# Tuning a minibinder against an XRE family regulator

The target is an XRE family transcriptional regulator from Rhodococcus hoagii.

Target sequence: MAYAIRLRRDELEHHMAAAGMTQQKDLAAAMHMSEPAISRALNHGRFGEGFIAGLLGAFPSLAFEDFFEIVAEERRYTVRQAAQRLGAPEAWYTEQLIAGVLPGRMIRSQWWLTERDIAACVDRLANSSRS

Starting binder sequence: DEREDYLLNVLYDAVSDFQQLLQRGEGRYFRREYQRAKRRIRRLGGSRRFYRILDAIYEIFQGLYEENIEDYEEVVEAIYDFLDSL

The predicted pose of the binder on its target:
């Protein structure tokens, strides 16, 4: 499981408004960053330590938690990736998912597997060989 | 350099546009977004390097679409990681 920092965009916009910053250029000036860098953070979620530090510096009465959240990002795998990791045929794995024998979920016509789903497959294979 | 920051944003915007089109199965519109991004690079006076990067991104997305690649999101993330490194 990976952890990531996510920007709480609604909270940022709220605090910008409260400080009279109506445009991204106002925030850029306060943070001593370029407008394109601010735009990348807000529009693409791509930012680094400089953005974090700059935002906290621009709003010194607020804390990290006012602008950011730490989220657990569950790494997802395709059936091909899971099957390759297990040394199993992709077609076989797909059949098990369709039959409901192995855990997984279908999102937008694509199977989506987690570390837990793959581990459950390993456990079932180990137990099945005993049966 | 502020101009380079604007040029980088052209590339980030193009990747986002291609990704949305790919997600909707609308790969026939890749060329339109590619040409739009090229015009933005020209207006900003971007070097050959930016055109080459855009061309590579465009070819990757065309391949992802044409081959119906299931794990395209990992490829898209790798492209973003590359742009972050510039």

All structures and binding outcomes here are computed predictions, not measurements.

## Mutant 1

Binder helix 1 takes two changes, tyrosine 6 to glutamate and serine 16 to glutamate. Tyr6 rests on the target's Pro36, while Ser16 only grazes its His44.

Computed binding goes down, so the starting design remains the parent. The mutant has no reliable placement on the target. A carboxylate is probably a poor substitute for an aromatic ring against proline, though either change could be responsible.

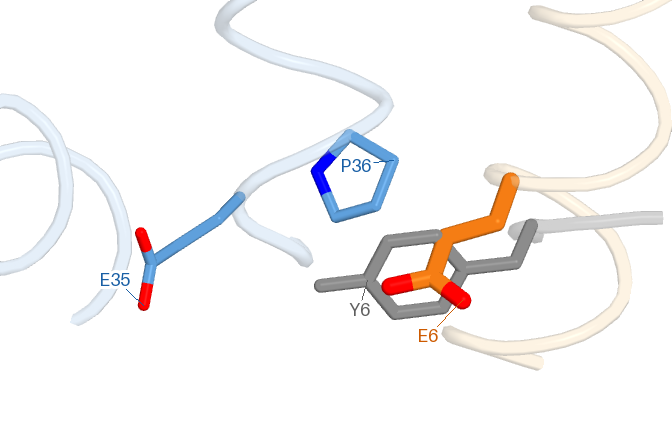
Tyrosine 6 to glutamate near target Glu35 and Pro36, with the old side chain gray, the new one orange and target residues blue. The close-ups each come from a single predicted structure, whose polar contacts are dashed; some don't hold up in repeat predictions, and the text doesn't count them.

## Mutant 2

Here the changes are leucine 8 to isoleucine, aspartate 13 to methionine and glutamate 73 to alanine. On the target, Leu8 brushes Arg40, Asp13 hydrogen-bonds to His44, and Glu73, in binder helix 4, pairs with Arg76.

This is a poorer predicted binder, and the parent stays. Its position is too uncertain to assign contacts, but neither methionine nor alanine can replace the polar interaction of a carboxylate, which may explain the loss.

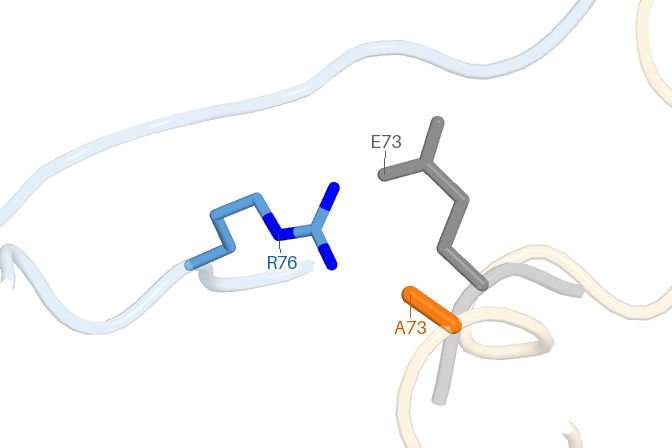
Glutamate 73 to alanine beside target Arg76.

## Mutant 3

This mutant combines aspartate 5 to glutamate, glutamate 70 to tryptophan and glutamate 73 to aspartate. Asp5 contacts target Ser34, Pro36 and Arg40. Glu70, in the loop before helix 4, sits near the like-charged target Glu90, and Glu73 has its salt bridge to Arg76.

The modelled interaction gets stronger, and this becomes the parent. The binder shifts, with Trp70 lying against target Tyr77, Gln84 and Arg85 and making a backbone hydrogen bond with Gln81. Asp73 now hydrogen-bonds to that same glutamine, and Glu5 keeps Pro36 and Arg40 but releases Ser34. The binder's Asn68 and Tyr72 also reach target Gln84 and Gln81, respectively. Trading charge repulsion for broad ring packing is a plausible cause, although no change is tested alone.

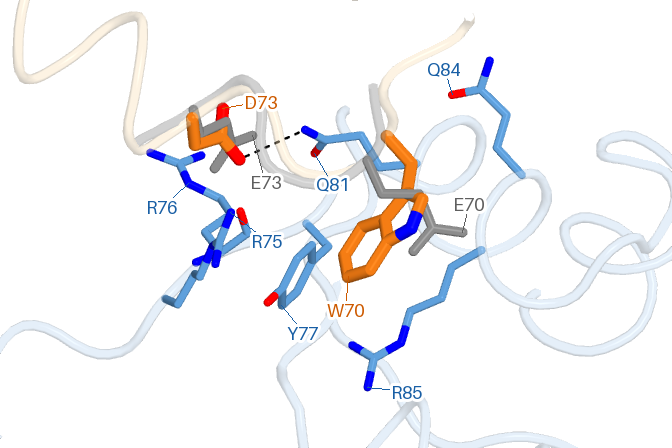
Glutamate 70 to tryptophan and glutamate 73 to aspartate, superimposed near target Arg76, Tyr77, Gln81, Gln84 and Arg85.

## Mutant 4

Two neighbors in helix 1 change, tyrosine 12 to arginine and aspartate 13 to tyrosine. Tyr12 lies against target Arg40, His44 and Arg46, and Asp13 hydrogen-bonds to the histidine.

The mutant scores far below the parent and is dropped. No dependable binding mode emerges. Arg12 would bring positive charge between target arginines, and a bulky Tyr13 is unlikely to reproduce the aspartate's hydrogen bond.

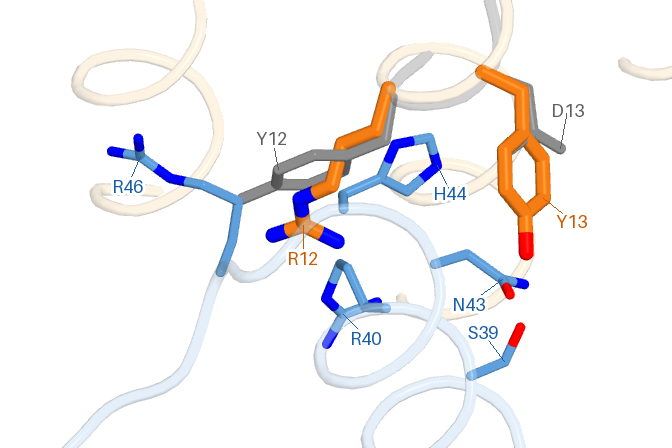
Tyrosine 12 to arginine and aspartate 13 to tyrosine, overlaid near target Arg40, His44 and Arg46.

## Mutant 5

Next come glutamate 5 to glutamine, tyrosine 12 to asparagine and leucine 22 to glutamate. Glu5 contacts target Pro36 and forms a salt bridge with Arg40, Tyr12 covers the patch around His44, and Leu22 just reaches Arg80.

Computed binding falls steeply, leaving mutant 3 as the parent. The model cannot place this binder with confidence. Glutamine lacks the charge for the salt bridge and asparagine lacks the ring's surface, so the hold on target Arg40 probably suffers from both.

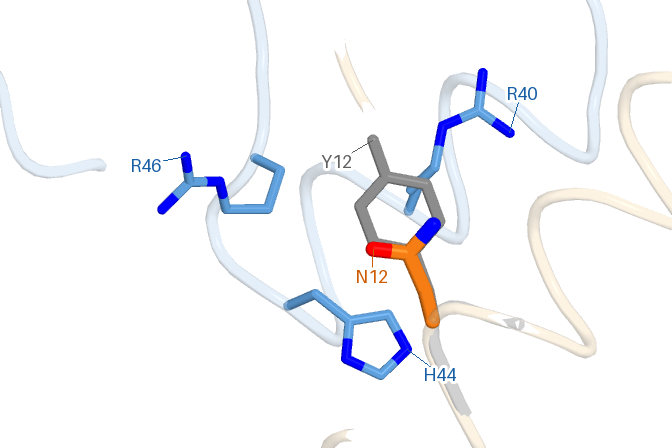
Tyrosine 12 to asparagine, overlaid beside target Arg40, His44 and Arg46.

## Mutant 6

The changes are glutamine 23 to glutamate, in helix 1, and tyrosine 80 to lysine, in helix 4. Gln23 skims the target's Arg80, and the binder's Tyr80 leans on target Arg46.

By the score, the mutant is inferior and is not kept. Glu23 finds no lasting partner, and Lys80 still lies against Arg46, where like charges are presumably less welcome than a ring. The binder moves: Asp73 pairs with target Arg76 and Trp70 reaches Gln110, but Trp70 loses Arg85 and its backbone bond with Gln81, while Asn68 loses its hydrogen bond.

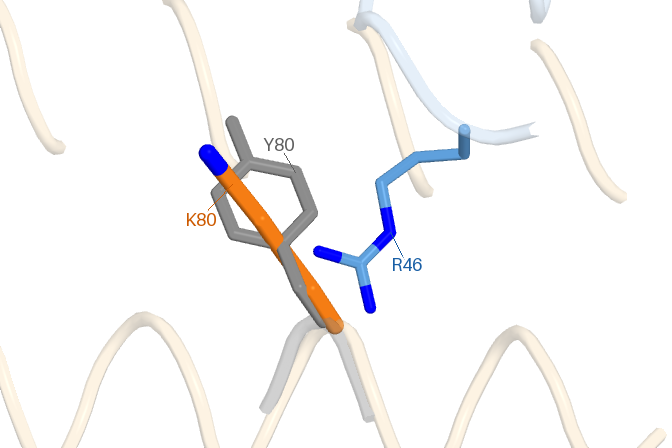
Tyrosine 80 to lysine, superimposed beside target Arg46.

## Mutant 7

This mutant carries asparagine 68 to serine, glutamate 74 to tryptophan and aspartate 84 to tyrosine. Asn68 hydrogen-bonds to target Gln84, Glu74 is at the fringe of Arg75, and the binder's Asp84 forms a salt bridge with Arg46.

The modelled interaction gets much weaker, and the parent stands. There is no trustworthy arrangement to inspect. Removing an acid beside target Arg46 is one likely cost, but the shorter serine and the bulky tryptophan could also contribute.

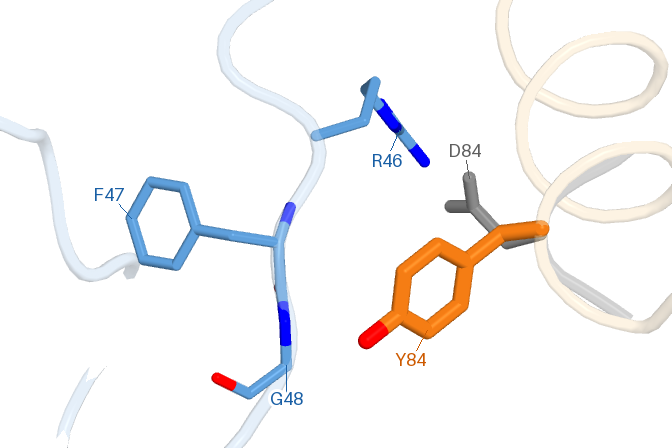
Aspartate 84 to tyrosine, overlaid near target Arg46, Phe47 and Gly48.

## Mutant 8

Helix 4 takes glutamate 74 to serine and glutamate 77 to leucine. Glu74 scarcely meets target Arg75, whereas Glu77 is ion-paired with Arg46.

The result is a poorer predicted binder, so the changes are discarded. Ser74 makes no consistent contact, and Leu77 only brushes Arg46. As the binder shifts, its Asn68, Trp70 and Asp71 let go of target Gln84, Arg85 and Arg75, respectively. The acid at 77 may therefore help position the whole binder.

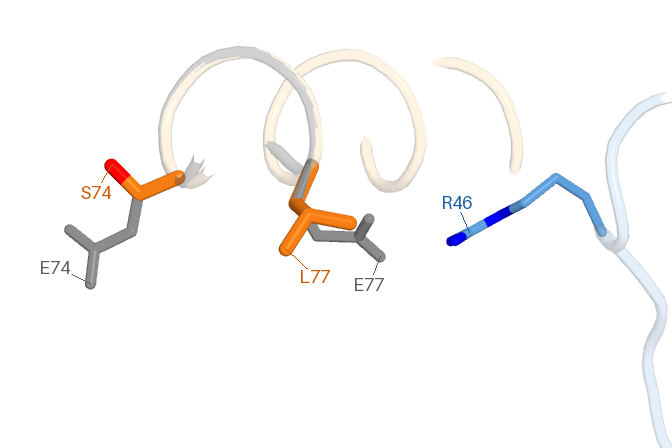
Glutamate 77 to leucine and glutamate 74 to serine, superimposed with target Arg46 shown.

## Mutant 9

In helix 1, the changes are aspartate 13 to lysine and arginine 24 to isoleucine. Asp13 hydrogen-bonds to target His44, and Arg24 has no regular partner on the target.

Computed binding goes down sharply, and the parent is retained. The binder's placement becomes uncertain. Lysine reverses the charge beside an arginine-rich surface and cannot accept a hydrogen bond as aspartate does, making it the likelier cause.

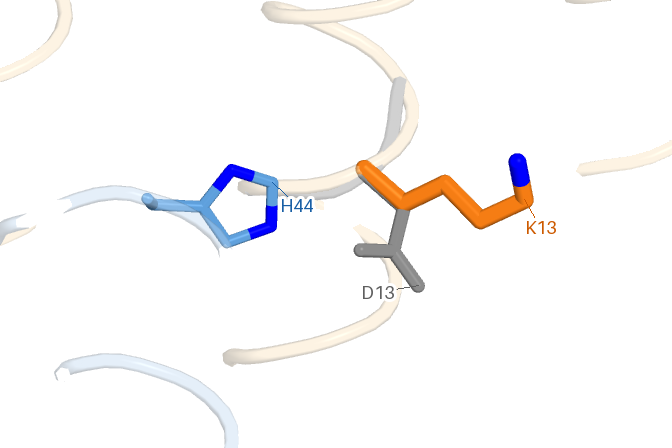
Aspartate 13 to lysine, overlaid beside target His44.

## Mutant 10

Tyrosine 6 to proline is paired with glutamate 77 to glutamine. Tyr6 packs against target Pro36, and Glu77 forms a salt bridge with Arg46.

This mutant is far inferior by the score and is set aside. The prediction settles on no clear complex. Proline removes the ring and may distort helix 1, while glutamine keeps glutamate's shape without its charge.

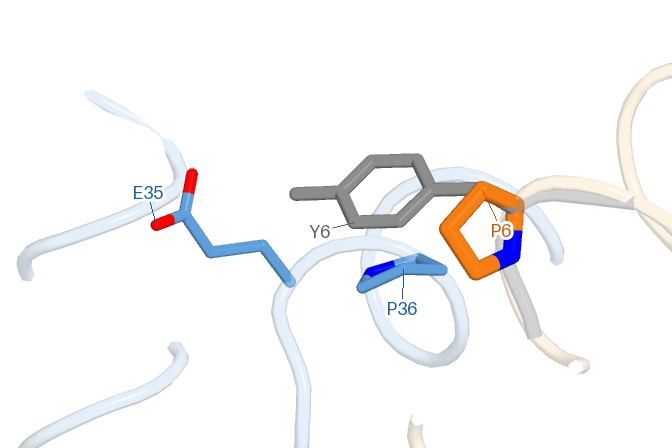
Tyrosine 6 to proline, overlaid near target Glu35 and Pro36.

## Mutant 11

The changes are asparagine 68 to aspartate and glutamate 77 to lysine. Their present partners are target Gln84, through a hydrogen bond, and Arg46, through a salt bridge.

The modelled interaction weakens, so mutant 3 continues as the parent. Neither new residue holds a contact, and Arg46 probably repels Lys77. The binder slides, bringing Trp70 against target Thr78, Gln110 and Trp112 at the expense of Arg85 and the backbone bond with Gln81. Tyr72 also leaves that glutamine.

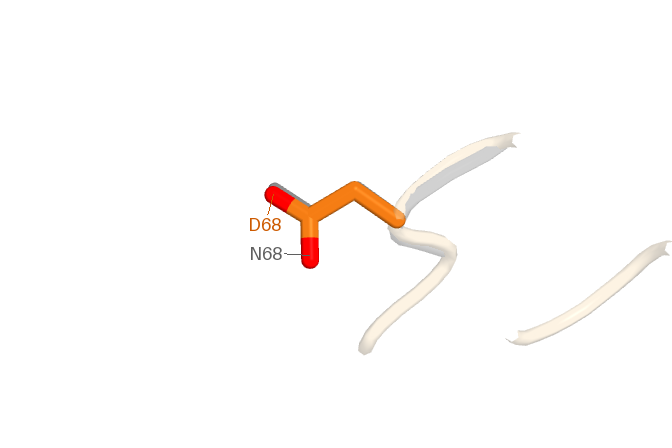
Asparagine 68 to aspartate, superimposed, with no target residue near enough to draw.

## Mutant 12

Here lysine 38 to arginine accompanies tyrosine 80 to tryptophan. Lys38, in helix 2, has no persistent target contact, and Tyr80 lies on target Arg46.

The mutant scores above the parent and replaces it. Trp80 covers target His44 as well as Arg46, and binder Leu8 now packs against Arg40. Arg38 remains unengaged, so the larger ring is the likelier contributor, offering a broad face to the flat histidine and arginine side chains.

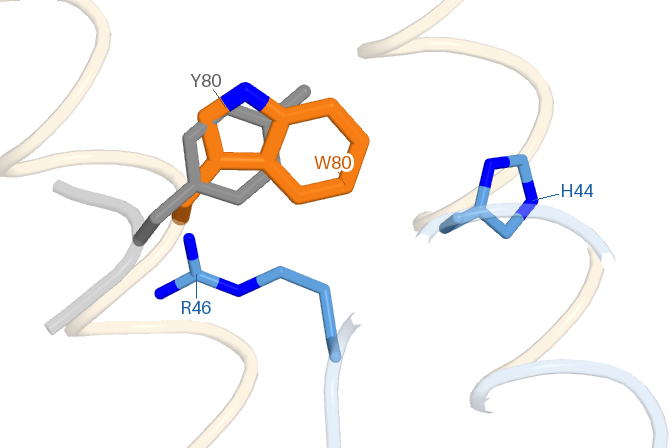
Tyrosine 80 to tryptophan beside target His44 and Arg46.

## Mutant 13

This mutant has asparagine 68 to glutamine and glutamate 74 to proline. In the current parent, Asn68 rests against target Gln84, and Glu74 has no stable contact.

Computed binding goes up, and both changes are carried forward. Gln68 only grazes target Gln84, and Pro74 just meets Arg75, so the contacts do not explain the gain. Proline is often tolerated near the start of a helix and might steady the neighboring loop.

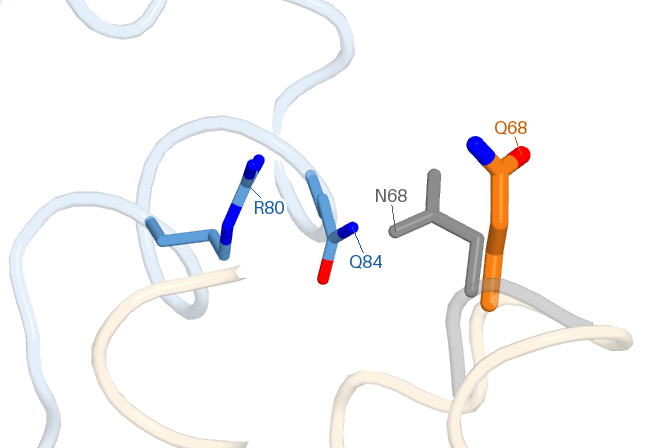
Asparagine 68 to glutamine near target Arg80 and Gln84.

## Mutant 14

Two positions return to their starting residues, through glutamate 5 to aspartate and tryptophan 70 to glutamate. Glu5 engages target Pro36 and Arg40, while Trp70 spreads across Tyr77, Gln81, Gln84 and Arg85.

The mutant is a much poorer predicted binder, and mutant 13 stays the parent. Asp5 keeps Pro36 and the salt bridge, exchanging a backbone bond with Arg40 for a hydrogen bond to Ser34. Glu70 touches only target Gln110. The binder shifts, Asp71 trades target Arg75 for Thr78, and Gln23 and Tyr72 lose their contacts. Since position 5 stays engaged, the missing tryptophan probably matters more.

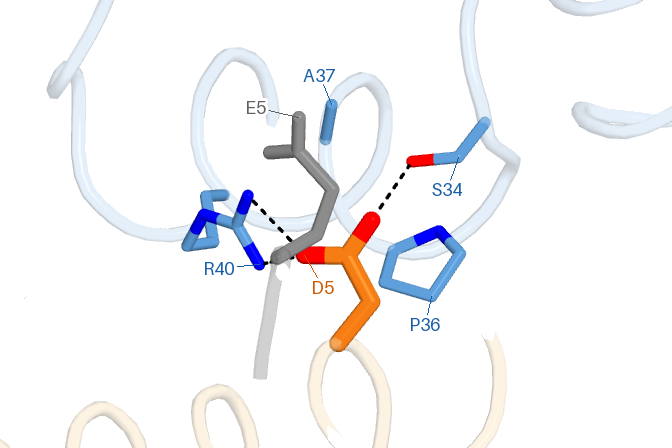
Glutamate 5 to aspartate near target Ser34, Pro36, Ala37 and Arg40.

## Mutant 15

Helix 1 takes glutamate 5 to aspartate, tyrosine 12 to leucine and glutamine 23 to methionine. On the target, Glu5 holds Pro36 and Arg40, Tyr12 spans Arg40, His44 and Arg46, and Gln23 rests on Thr78.

Computed binding drops a long way, and the parent is unchanged. No convincing complex forms in the model. Arginine, asparagine and now leucine at position 12 all accompany large losses, suggesting a need for the aromatic ring, though each comes with other changes.

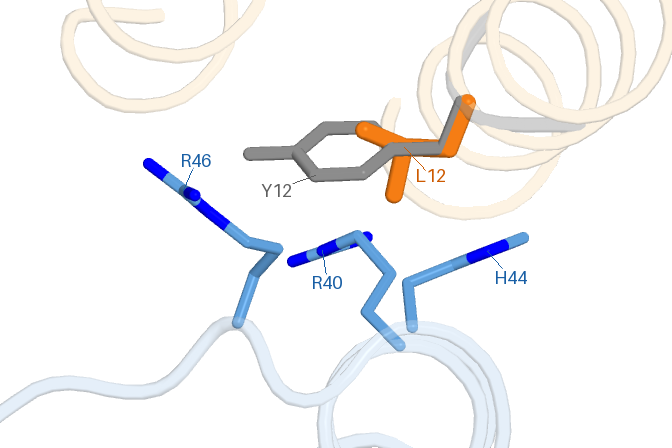
Tyrosine 12 to leucine, overlaid beside target Arg40, His44 and Arg46.

## Mutant 16

In helix 4, the changes are proline 74 to glutamate and aspartate 84 to glutamate. Pro74 lightly touches target Arg75, and Asp84 pairs with Arg46.

The mutant scores far below the parent and is not adopted. Glu74 has no steady partner. Glu84 keeps the salt bridge and also packs against Arg46, but binder Tyr12 loses that arginine and Trp80 loses target His44. The longer acid may disturb the aromatic packing, and losing the proline may add to the cost.

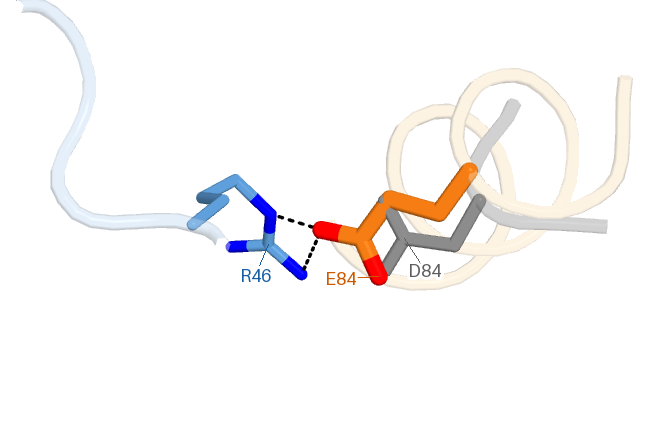
Aspartate 84 to glutamate beside target Arg46.

## What this target wants

The best design is mutant 13, which includes the changes from mutants 3 and 12. It is a far better predicted binder than the start, with a confidently modelled interface.

Final binder sequence: DEREEYLLNVLYDAVSDFQQLLQRGEGRYFRREYQRARRRIRRLGGSRRFYRILDAIYEIFQGLYEEQIWDYDPVVEAIWDFLDSL

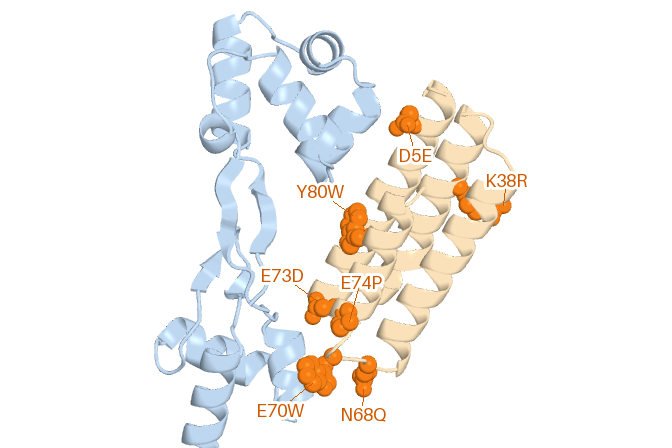
The final complex, with the target pale blue, the binder pale orange and side chains that differ from the start as orange spheres.

The predictions favor aromatic rings supported by acids against this arginine-rich surface. In binder helix 1, that means Tyr6 on target Pro36, Tyr12 across Arg40, His44 and Arg46, an acid at 5 for Arg40, and Asp13 for His44. Binder Leu8 and Asn9 add packing and hydrogen bonding around target Arg40.

In binder helix 4, they favor a large ring at 80, with Glu77, Asp81 and Asp84 surrounding target Arg46. At the preceding loop, Trp70 covers target Tyr77, Gln81, Gln84 and Arg85, supported by binder Asp71, Tyr72 and Asp73 around target Arg75 and Gln81. Binder Gln68 and Pro74 are favored together despite their light contacts.

The predictions argue against positive charge at binder positions 12, 13, 77 and 80, against giving up the rings at 6, 12 and 70, and against neutralizing the acids around target Arg46. Even lengthening Asp84 warrants caution. Because every mutant combines changes, these single-position preferences remain inferences.